Swapping side chains on a nanobody against a MoaD/ThiS family protein

The target is a MoaD/ThiS family protein from Chitinophagaceae: MTDTLTIRCFGQLTELLGGDKLVMPIVSDSDELLRSLINKYPFLLTTKFIVSIDRKVIRTKTQLTSESEIAIMPPFSGG

The starting nanobody, numbered sequentially along its chain: QVQLQESGGGLVQAGGSLRLSCAASGNTSGIDVMGWYRQAPGKEREFVAGISRGGTNYADSVKGRFTISRDNAKNTVYLQMNSLKPEDTAVYYCAARELYPLSSYWGQGTQVTVSS

The two are predicted to dock like this:
Amino acid sequence: MTDTLTIRCFGQLTELLGGDKLVMPIVSDSDELLRSLINKYPFLLTTKFIVSIDRKVIRTKTQLTSESEIAIMPPFSGG
Amino acid sequence: QVQLQESGGGLVQAGGSLRLSCAASGNTSGIDVMGWYRQAPGKEREFVAGISRGGTNYADSVKGRFTISRDNAKNTVYLQMNSLKPEDTAVYYCAARELYPLSSYWGQGTQVTVSS
């Protein structure tokens, strides 16, 4: 069985990423998550966005499980 | 807090090669992903190549001709450009991204001109 992560997309990122959710193979931490996202979607190298894990914006390397709630969104309301 | 400086641009004949360099200075300990973009006159800036510990990625238009590499000790990323074509003529920009926070930075750009 291959474990996967689901990432919820919000705001203008839904159009840029092709939907309101992304599914990808599980990775162990937020470093791998961010590198994989930017590799698959190169515009993320320079686009402003934020990521939350379990409803907390990540500020340091954060471990992930298949139960982690992951979201990607623009950094500002209305921004 | 982070400055990116490109170098290595210039005029080259079609079929030739150039190697671009981008040196990062300042508080560079947080930089994780680096890459190259280019902008030709009258066109939008487009992705060329990116590199991180997760690997490399290339635009289809440069695959097989361009190679991105990185010297972490020097905080420098390189773009080896081979088999250059006139359509590669552009200003090439270095870009970098931290992961925590997700800050990004641009260089000033270096001109590459490929004559036929």
């Amino acid at each position: 069985m291959t474990d996967t992560l689901t990432i919820r997309c919000f705001g203008q990122l839904t159009e840029l990423l092709g939907g309101d959710k992304l599914v990808m193979p599980i990775v162990s931490d937020s470093d791998e998550l961010l590198r994989s996202l930017i590799n698959k979607y190169p515009f993320l190298l320079t686009t402003k966005f934020i990521v939350s894990i379990d409803r907390k914006v990540i500020r340091t390397k954060t471990q992930l499980t298949s139960e982690s709630e992951i979201a990607i969104m623009p950094p500002f309301s209305g921004g | 807090q982070v400055q990116l400086q490109e170098s290595g641009g210039g005029l080259v004949q079609a079929g030739g090669s150039l190697r671009l360099s981008c040196a990062a200075s300042g508080n560079t300990s947080g930089i994780d992903v680096m890459g190259w973009y280019r902008q030709a006159p009258g066109k939008e800036r487009e992705f060329v190549a990116g590199i991180s510990r997760g690997g490399t990625n290339y635009a289809d238009s440069v695959k097989g001709r361009f190679t991105i590499s990185r010297d972490n000790a020097k905080n420098t990323v390189y773009l080896q450009m081979n088999s250059l074509k006139p359509e590669d003529t552009a200003v090439y920009y270095c870009a970098a991204r931290e992961l925590y926070p997700l800050s990004s930075y641009w260089g000033q750009g270096t001109q590459v001109t490929v004559s036929s």

All structures and binding outcomes here are computed, not measured.

1. With leucine in place of Asp32 (CDR1), asparagine in place of Tyr100 and valine in place of Leu102 (both CDR3), predicted affinity drops sharply. The model cannot settle on a bound pose. In the parent, the best design so far, Asp32 forms a salt bridge with target Arg35, Tyr100 hydrogen-bonds to target Ser30 and Asp31, and Leu102 rests on target Leu34 and Phe49. Losing the charge or shortening either CDR3 side chain could be responsible.

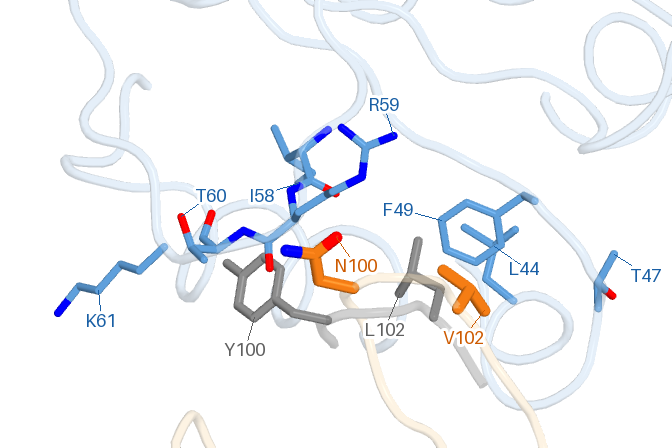
Asparagine at 100 and valine at 102, overlaid on the parent's pose near target Phe49 and Ile58 to Lys61, with old side chains gray, new ones orange and target residues blue. Dashes in these pictures mark polar contacts in a single prediction; the text counts only contacts that most of the models share.

2. Per the model, tyrosine in place of Arg97 (CDR3), isoleucine in place of Tyr100 and alanine in place of Leu102 probably lower affinity a great deal. No reliable complex emerges. The parent's Arg97 lies across target Ile38, Leu45 and Phe49, hydrogen-bonding to the backbone of Leu44, Leu45 and Thr47. A rigid ring is unlikely to copy that, and the other swaps shrink the contact surface.

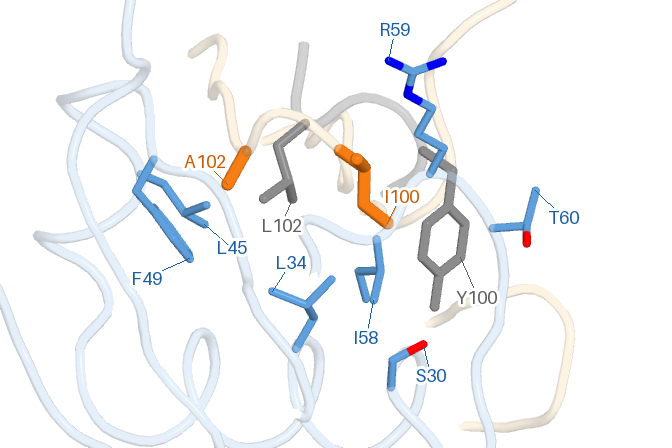
Isoleucine at 100 and alanine at 102, with target Leu34, Phe49 and Ile58 to Thr60.

3. Next come glutamate in place of Asp32, isoleucine in place of Val33 and methionine in place of Tyr100, and the mutant is predicted to bind far more weakly. Its placement is uncertain. The CDR1 swaps add only a carbon each, at positions facing target Arg35, Ile38 and Leu45. Methionine gives up tyrosine's hydroxyl and its flat face against target Ile58 to Lys61, a plausible but unproven cause.

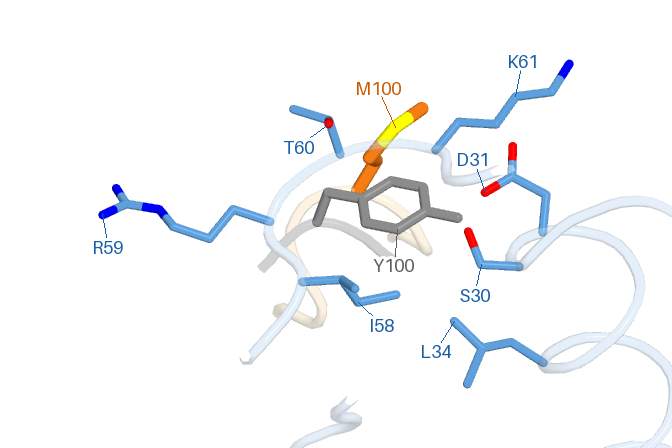
Methionine at 100, with target Ser30, Asp31, Leu34 and Ile58 to Lys61.

4. Benchmarked against the parent, a mutant with tryptophan in place of Met34, methionine in place of Arg97 and valine in place of Leu99 ranks far lower for predicted binding. It has no trustworthy pose. The nanobody's Met34 only grazes target Leu45, so tryptophan may be too bulky there. Methionine also forfeits arginine's hydrogen bonds, while valine shortens a CDR3 side chain that leans on target Asp31 and Leu34.

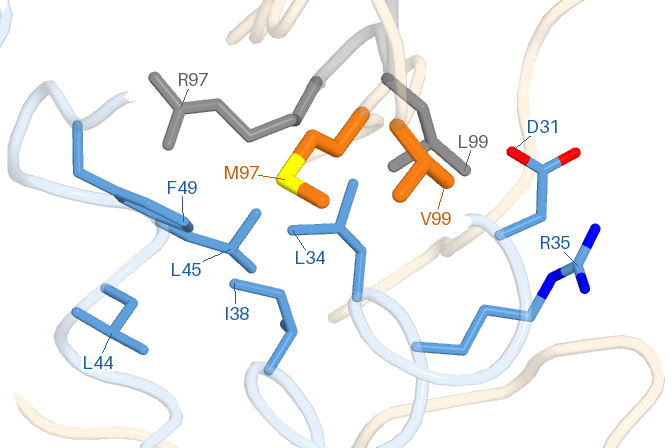
Methionine at 97 and valine at 99, with target Asp31, Leu34, Ile38, Leu45 and Phe49.

5. Applied to the parent, isoleucine in place of Arg53 (CDR2), tryptophan in place of Tyr100 and proline in place of Ser104 (CDR3) strongly disfavor modelled binding. The docking becomes unreliable. Removing Arg53 should ease repulsion from target Arg35, but tryptophan needs more room than tyrosine, and proline constrains the backbone near target Leu45 and Thr46. Their effects cannot be separated.

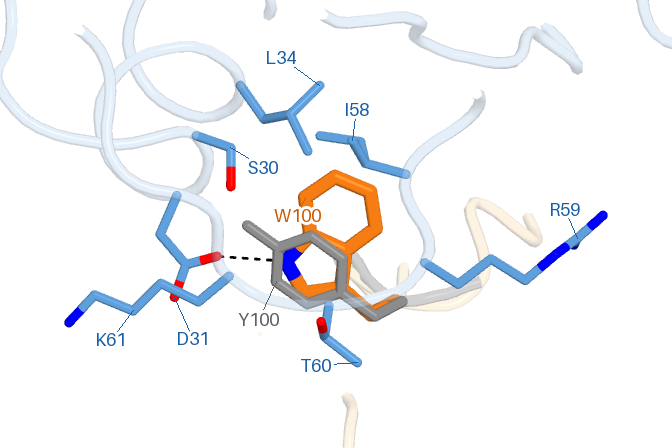
Tryptophan at 100, with target Ser30, Asp31, Leu34 and Ile58 to Lys61.

6. After serine in place of Gly55 (CDR2), tyrosine in place of Arg97 and glutamate in place of Tyr100, computed affinity turns out much lower. The model finds no convincing arrangement. Gly55 only brushes target Asn39, whereas the other positions are deeply involved in the interface. Glutamate at 100 would put a negative charge near target Asp31, which may compound any trouble from the ring at 97.

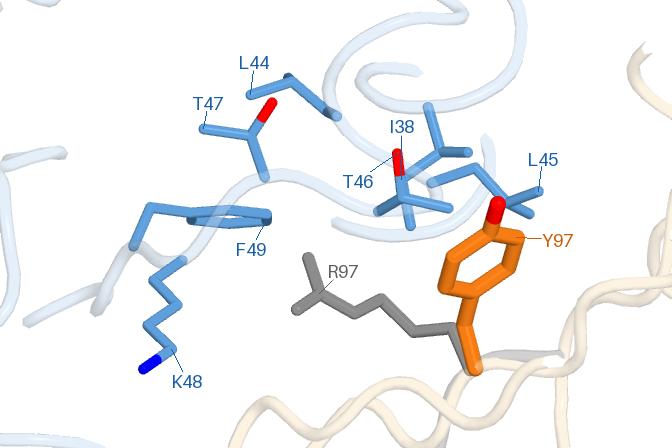
Tyrosine at 97, overlaid on the parent's pose beside target Ile38 and Leu44 to Phe49.

7. With glycine in place of Asp32 alone, predicted affinity goes down. The salt bridge to target Arg35 disappears, leaving only a glancing contact, and the nanobody's Arg97 slips off target Ile38. Small gains elsewhere, such as Tyr100 settling against target Ser30, do not compensate. This single swap suggests that an acidic partner for Arg35 matters.

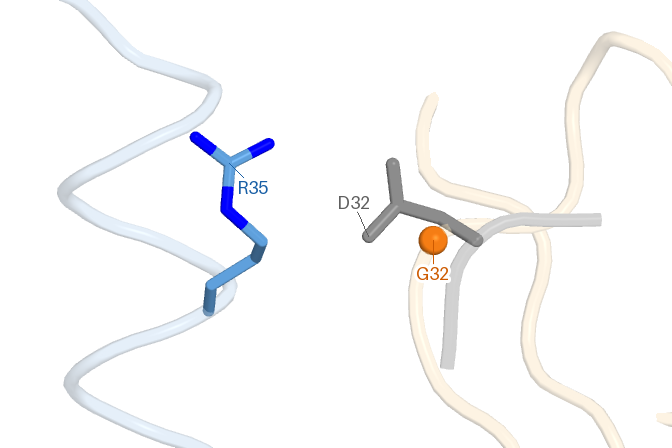
Glycine at 32, with target Arg35.

8. Per the model, aspartate in place of Gly54 (CDR2), glutamine in place of Arg97 and arginine in place of Tyr100 probably boost affinity. Where glycine hardly reached target Arg35, Asp54 forms a salt bridge. Arg100 trades tyrosine's hydrogen bonds for a salt bridge with target Asp31 and still lies along Arg59, Thr60 and Lys61. Gln97 keeps touching target Ile38 and Leu45 but loses Phe49 and the backbone hydrogen bonds. Better charge pairing is a likely explanation, though no swap is isolated. This mutant becomes the parent.

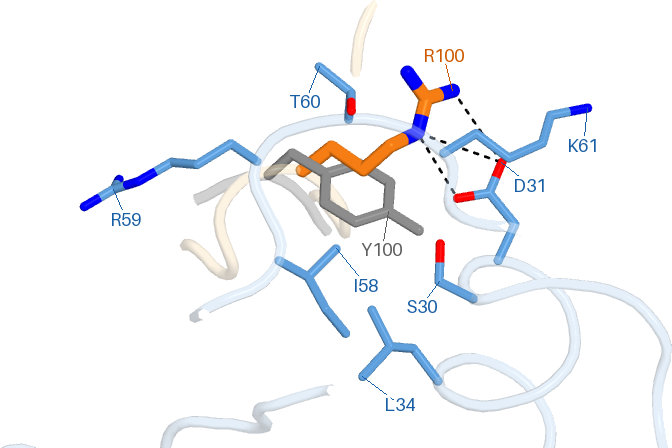
Arginine at 100, with target Ser30, Asp31, Leu34 and Ile58 to Lys61.

9. With isoleucine in place of Leu102, the mutant is expected to bind far more weakly than its parent. Leucine sits against target Leu34, Phe49 and Ile50, but its isomer yields no dependable pose. Isoleucine is just as hydrophobic and differs in branching closer to the backbone. The contacts do not explain so large an effect in this parent.

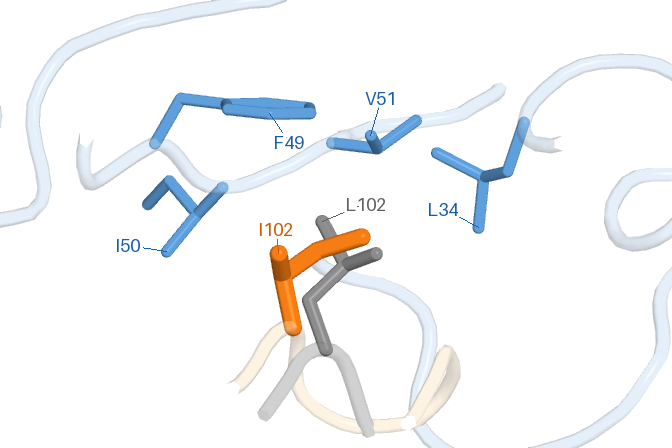
Isoleucine at 102, with target Leu34, Phe49, Ile50 and Val51.

10. A mutant with leucine in place of Asp54, aspartate in place of Leu99 and isoleucine in place of Arg100 ranks far below the parent for predicted binding. No clear binding mode remains. The swaps remove the partners that positions 54 and 100 offered target Arg35 and Asp31. They also put an acid where Leu99 touched target Asp31 and Leu34, likely a poor match for both.

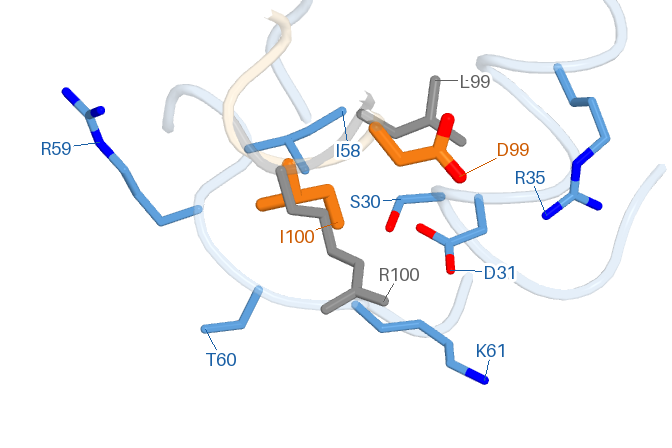
Isoleucine at 100 and aspartate at 99, overlaid on the parent's pose near target Asp31, Arg35 and Ile58 to Lys61.

11. Together, isoleucine in place of Arg53, lysine in place of Gln97 and tyrosine in place of Arg100 are roughly neutral for modelled binding. Ile53 touches target Arg35 without the like-charge repulsion. Lys97 reaches target Phe49 and hydrogen-bonds to the backbone of Leu44 and Thr47. Tyr100 recovers its hydrogen bonds to target Ser30 and Asp31 at the cost of the salt bridge. Gains and losses apparently balance, and the parent stays.

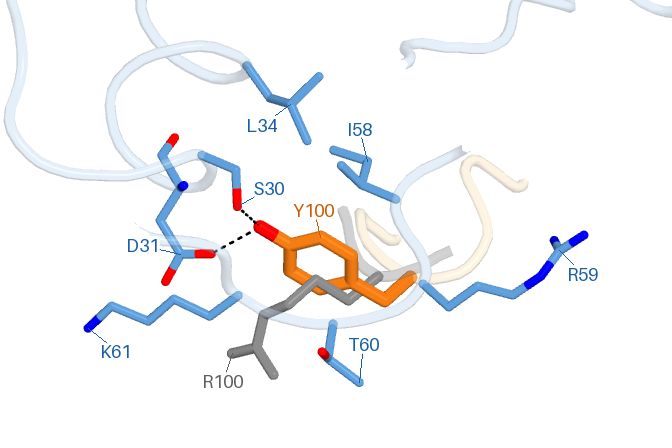
Tyrosine at 100, with target Ser30, Asp31, Leu34 and Ile58 to Lys61.

12. Following arginine in place of Asp32, phenylalanine in place of Leu99 and arginine in place of Leu102, computed affinity is much lower. The complex is no longer well defined. Arg32 would face target Arg35 with the same charge, and Arg102 would bring a charge onto the oily patch of target Leu34, Phe49 and Ile50. Phenylalanine may add crowding.

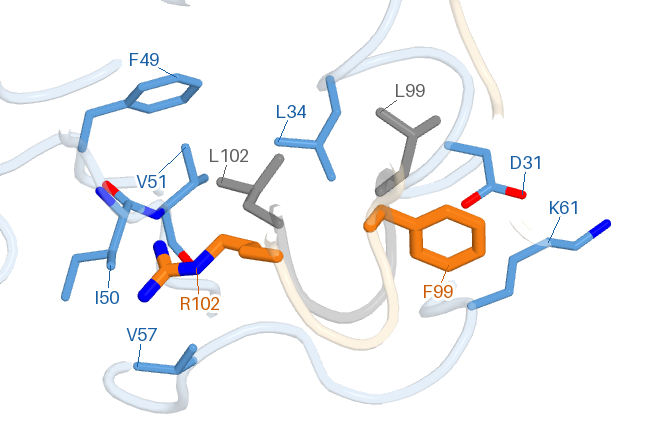
Arginine at 102 and phenylalanine at 99, overlaid on the parent's pose near target Asp31, Leu34, Phe49 and Ile50.

13. With aspartate in place of Asn57 (CDR2), predicted affinity falls steeply. The model loses confidence in the pose. Asparagine hydrogen-bonds to the backbone of target Asn39, probably by donating to its carbonyl oxygen. Aspartate has nearly the same shape but no hydrogen to donate, and its charge would repel that oxygen.

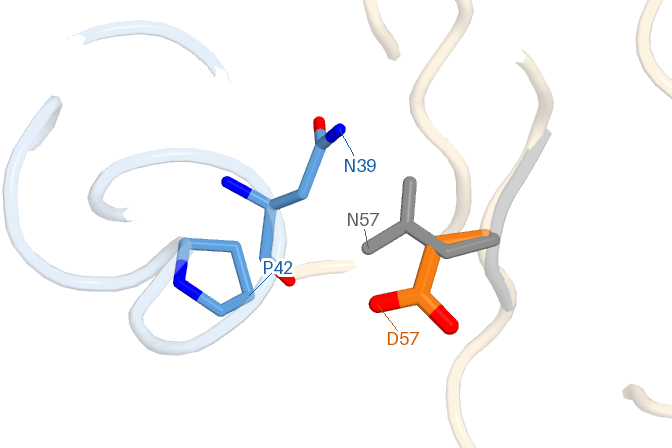
Aspartate at 57, overlaid on the parent's pose beside target Asn39 and Pro42.

14. According to the model, tryptophan in place of Asp32, lysine in place of Asp54 and alanine in place of Pro101 probably weaken binding severely. No credible pose results. Both acids that paired with target Arg35 are gone, one replaced by a positive charge. Pro101 only skims target Ile58 and Arg59, though it may help shape CDR3.

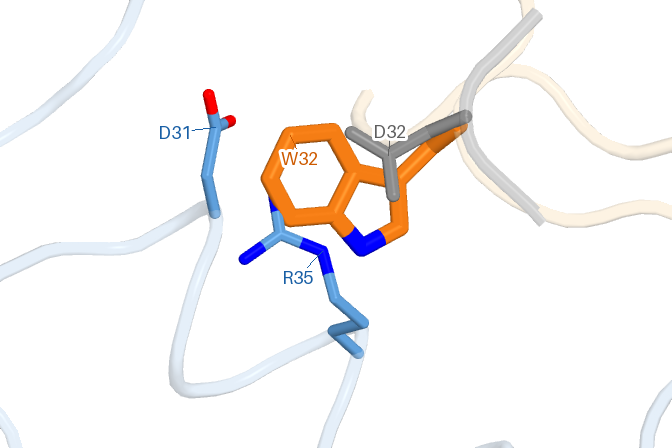
Tryptophan at 32, overlaid on the parent's pose beside target Asp31 and Arg35.

15. With alanine in place of Gln97, the mutant is predicted to bind more tightly than the parent. Alanine makes only faint contact with target Ile38 and Leu45, where glutamine pressed against both, and the nanobody's Val33 now reaches Ile38. Some CDR3 packing is lost, including that of Leu102 on target Leu34. The benefit may come from no longer burying an unpaired polar amide against hydrophobic side chains. Ala97 is carried forward.

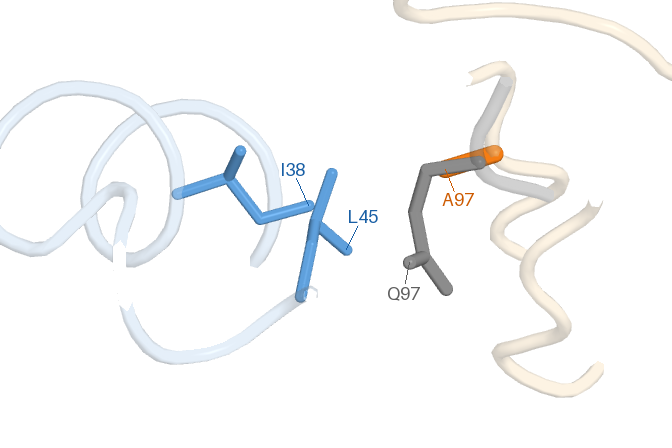
Alanine at 97, with target Ile38 and Leu45.

16. Set against this parent, a mutant with isoleucine in place of Val33, isoleucine in place of Leu102 and alanine in place of Ser103 ranks higher for predicted binding. Ile33 adds target Arg35 to its contact with Ile38. Leu102 was resting on target Phe49, and Ile102 extends this to Leu34, Ile50 and Val51. Ala97 settles onto target Leu45, while position 103 has no lasting contact before or after. Fuller packing probably helps, though credit cannot be divided. Since Ile102 alone fared badly in mutant 9, its value seems to depend on its surroundings, perhaps the smaller residue at 97. All three swaps join the parent.

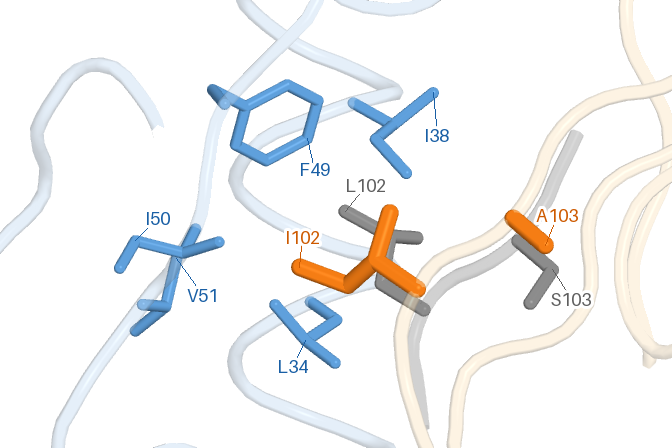
Isoleucine at 102 and alanine at 103, with target Leu34, Ile38 and Phe49 to Val51.

17. Applied to the parent, asparagine in place of Leu99, aspartate in place of Pro101 and leucine in place of Ile102 heavily disfavor modelled binding. The pose becomes uncertain. Leu102 served earlier parents, so suspicion falls more on the other swaps. Asparagine turns a hydrophobic contact with target Leu34 polar, and losing proline may loosen the loop.

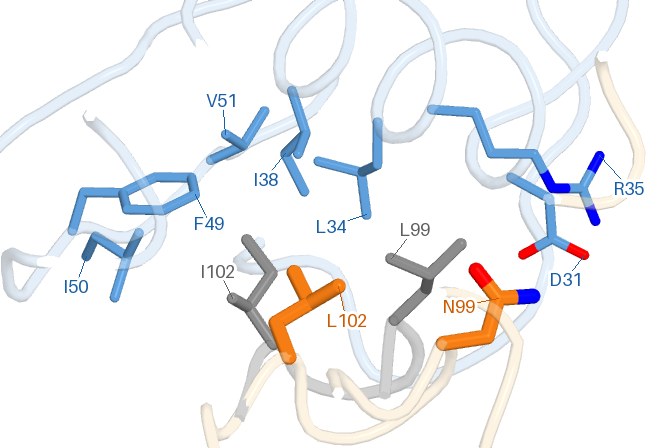
Leucine at 102 and asparagine at 99, overlaid on the parent's pose near target Asp31, Leu34 and Phe49 to Val51.

18. With tyrosine in place of Ala97, computed affinity turns out far lower. The ring touches target Ile38 and Phe49 as well as alanine's partner Leu45, so the contacts alone do not explain the drop. Flexible arginine and lysine were accommodated here in earlier designs, which suggests that a rigid ring fits poorly. It may also have hurt mutants 2 and 6.

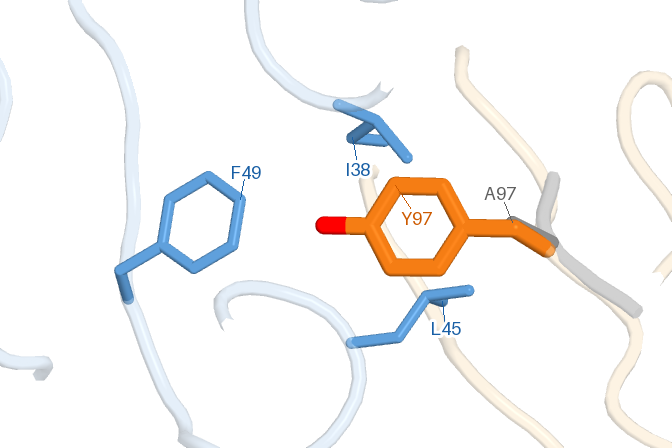
Tyrosine at 97, with target Ile38, Leu45 and Phe49.

Mutant 16 is the best overall and is predicted to bind far better than the starting nanobody, with a confidently modelled interface. It carries Ile33, Asp54, Ala97, Arg100, Ile102 and Ala103.

Its sequence is: QVQLQESGGGLVQAGGSLRLSCAASGNTSGIDIMGWYRQAPGKEREFVAGISRDGTNYADSVKGRFTISRDNAKNTVYLQMNSLKPEDTAVYYCAAAELRPIASYWGQGTQVTVSS

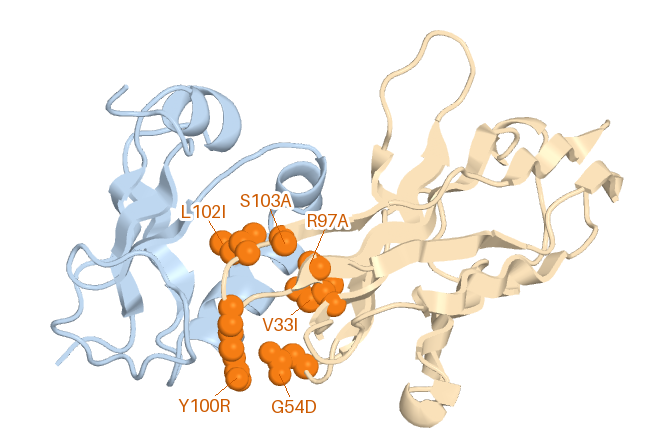
The final complex, with the target pale blue, the nanobody pale orange and side chains that differ from the start as orange spheres.

The predictions favor a binder that matches the target's charges while fitting closely over its hydrophobic surface. Target Arg35 draws acidic partners at nanobody positions 32 and 54. Target Asp31 suits arginine at 100, with hydrogen-bonding tyrosine a workable alternative. The backbone of target Asn39 calls for a neutral hydrogen-bond donor, Asn57.

For the hydrophobic surface, the model prefers medium aliphatic side chains: Ile33 on target Ile38, Leu99 on target Leu34, and Ile102 across target Leu34 and Phe49 to Val51, the last supported only alongside Ile33, Ala97 and Ala103. Small alanine does well at 97, facing target Leu45. Framework residues Tyr37, Phe47 and Trp106, which were never varied, cover target Pro42, Leu45 and Thr46.

The clearest things to avoid, on these predictions, are stripping the acid from 32, putting one at 57 and placing tyrosine at 97. Combined swaps also caution against further positive charge near target Arg35, polar or charged residues at 99 and 102, and acidic or purely hydrophobic ones at 100.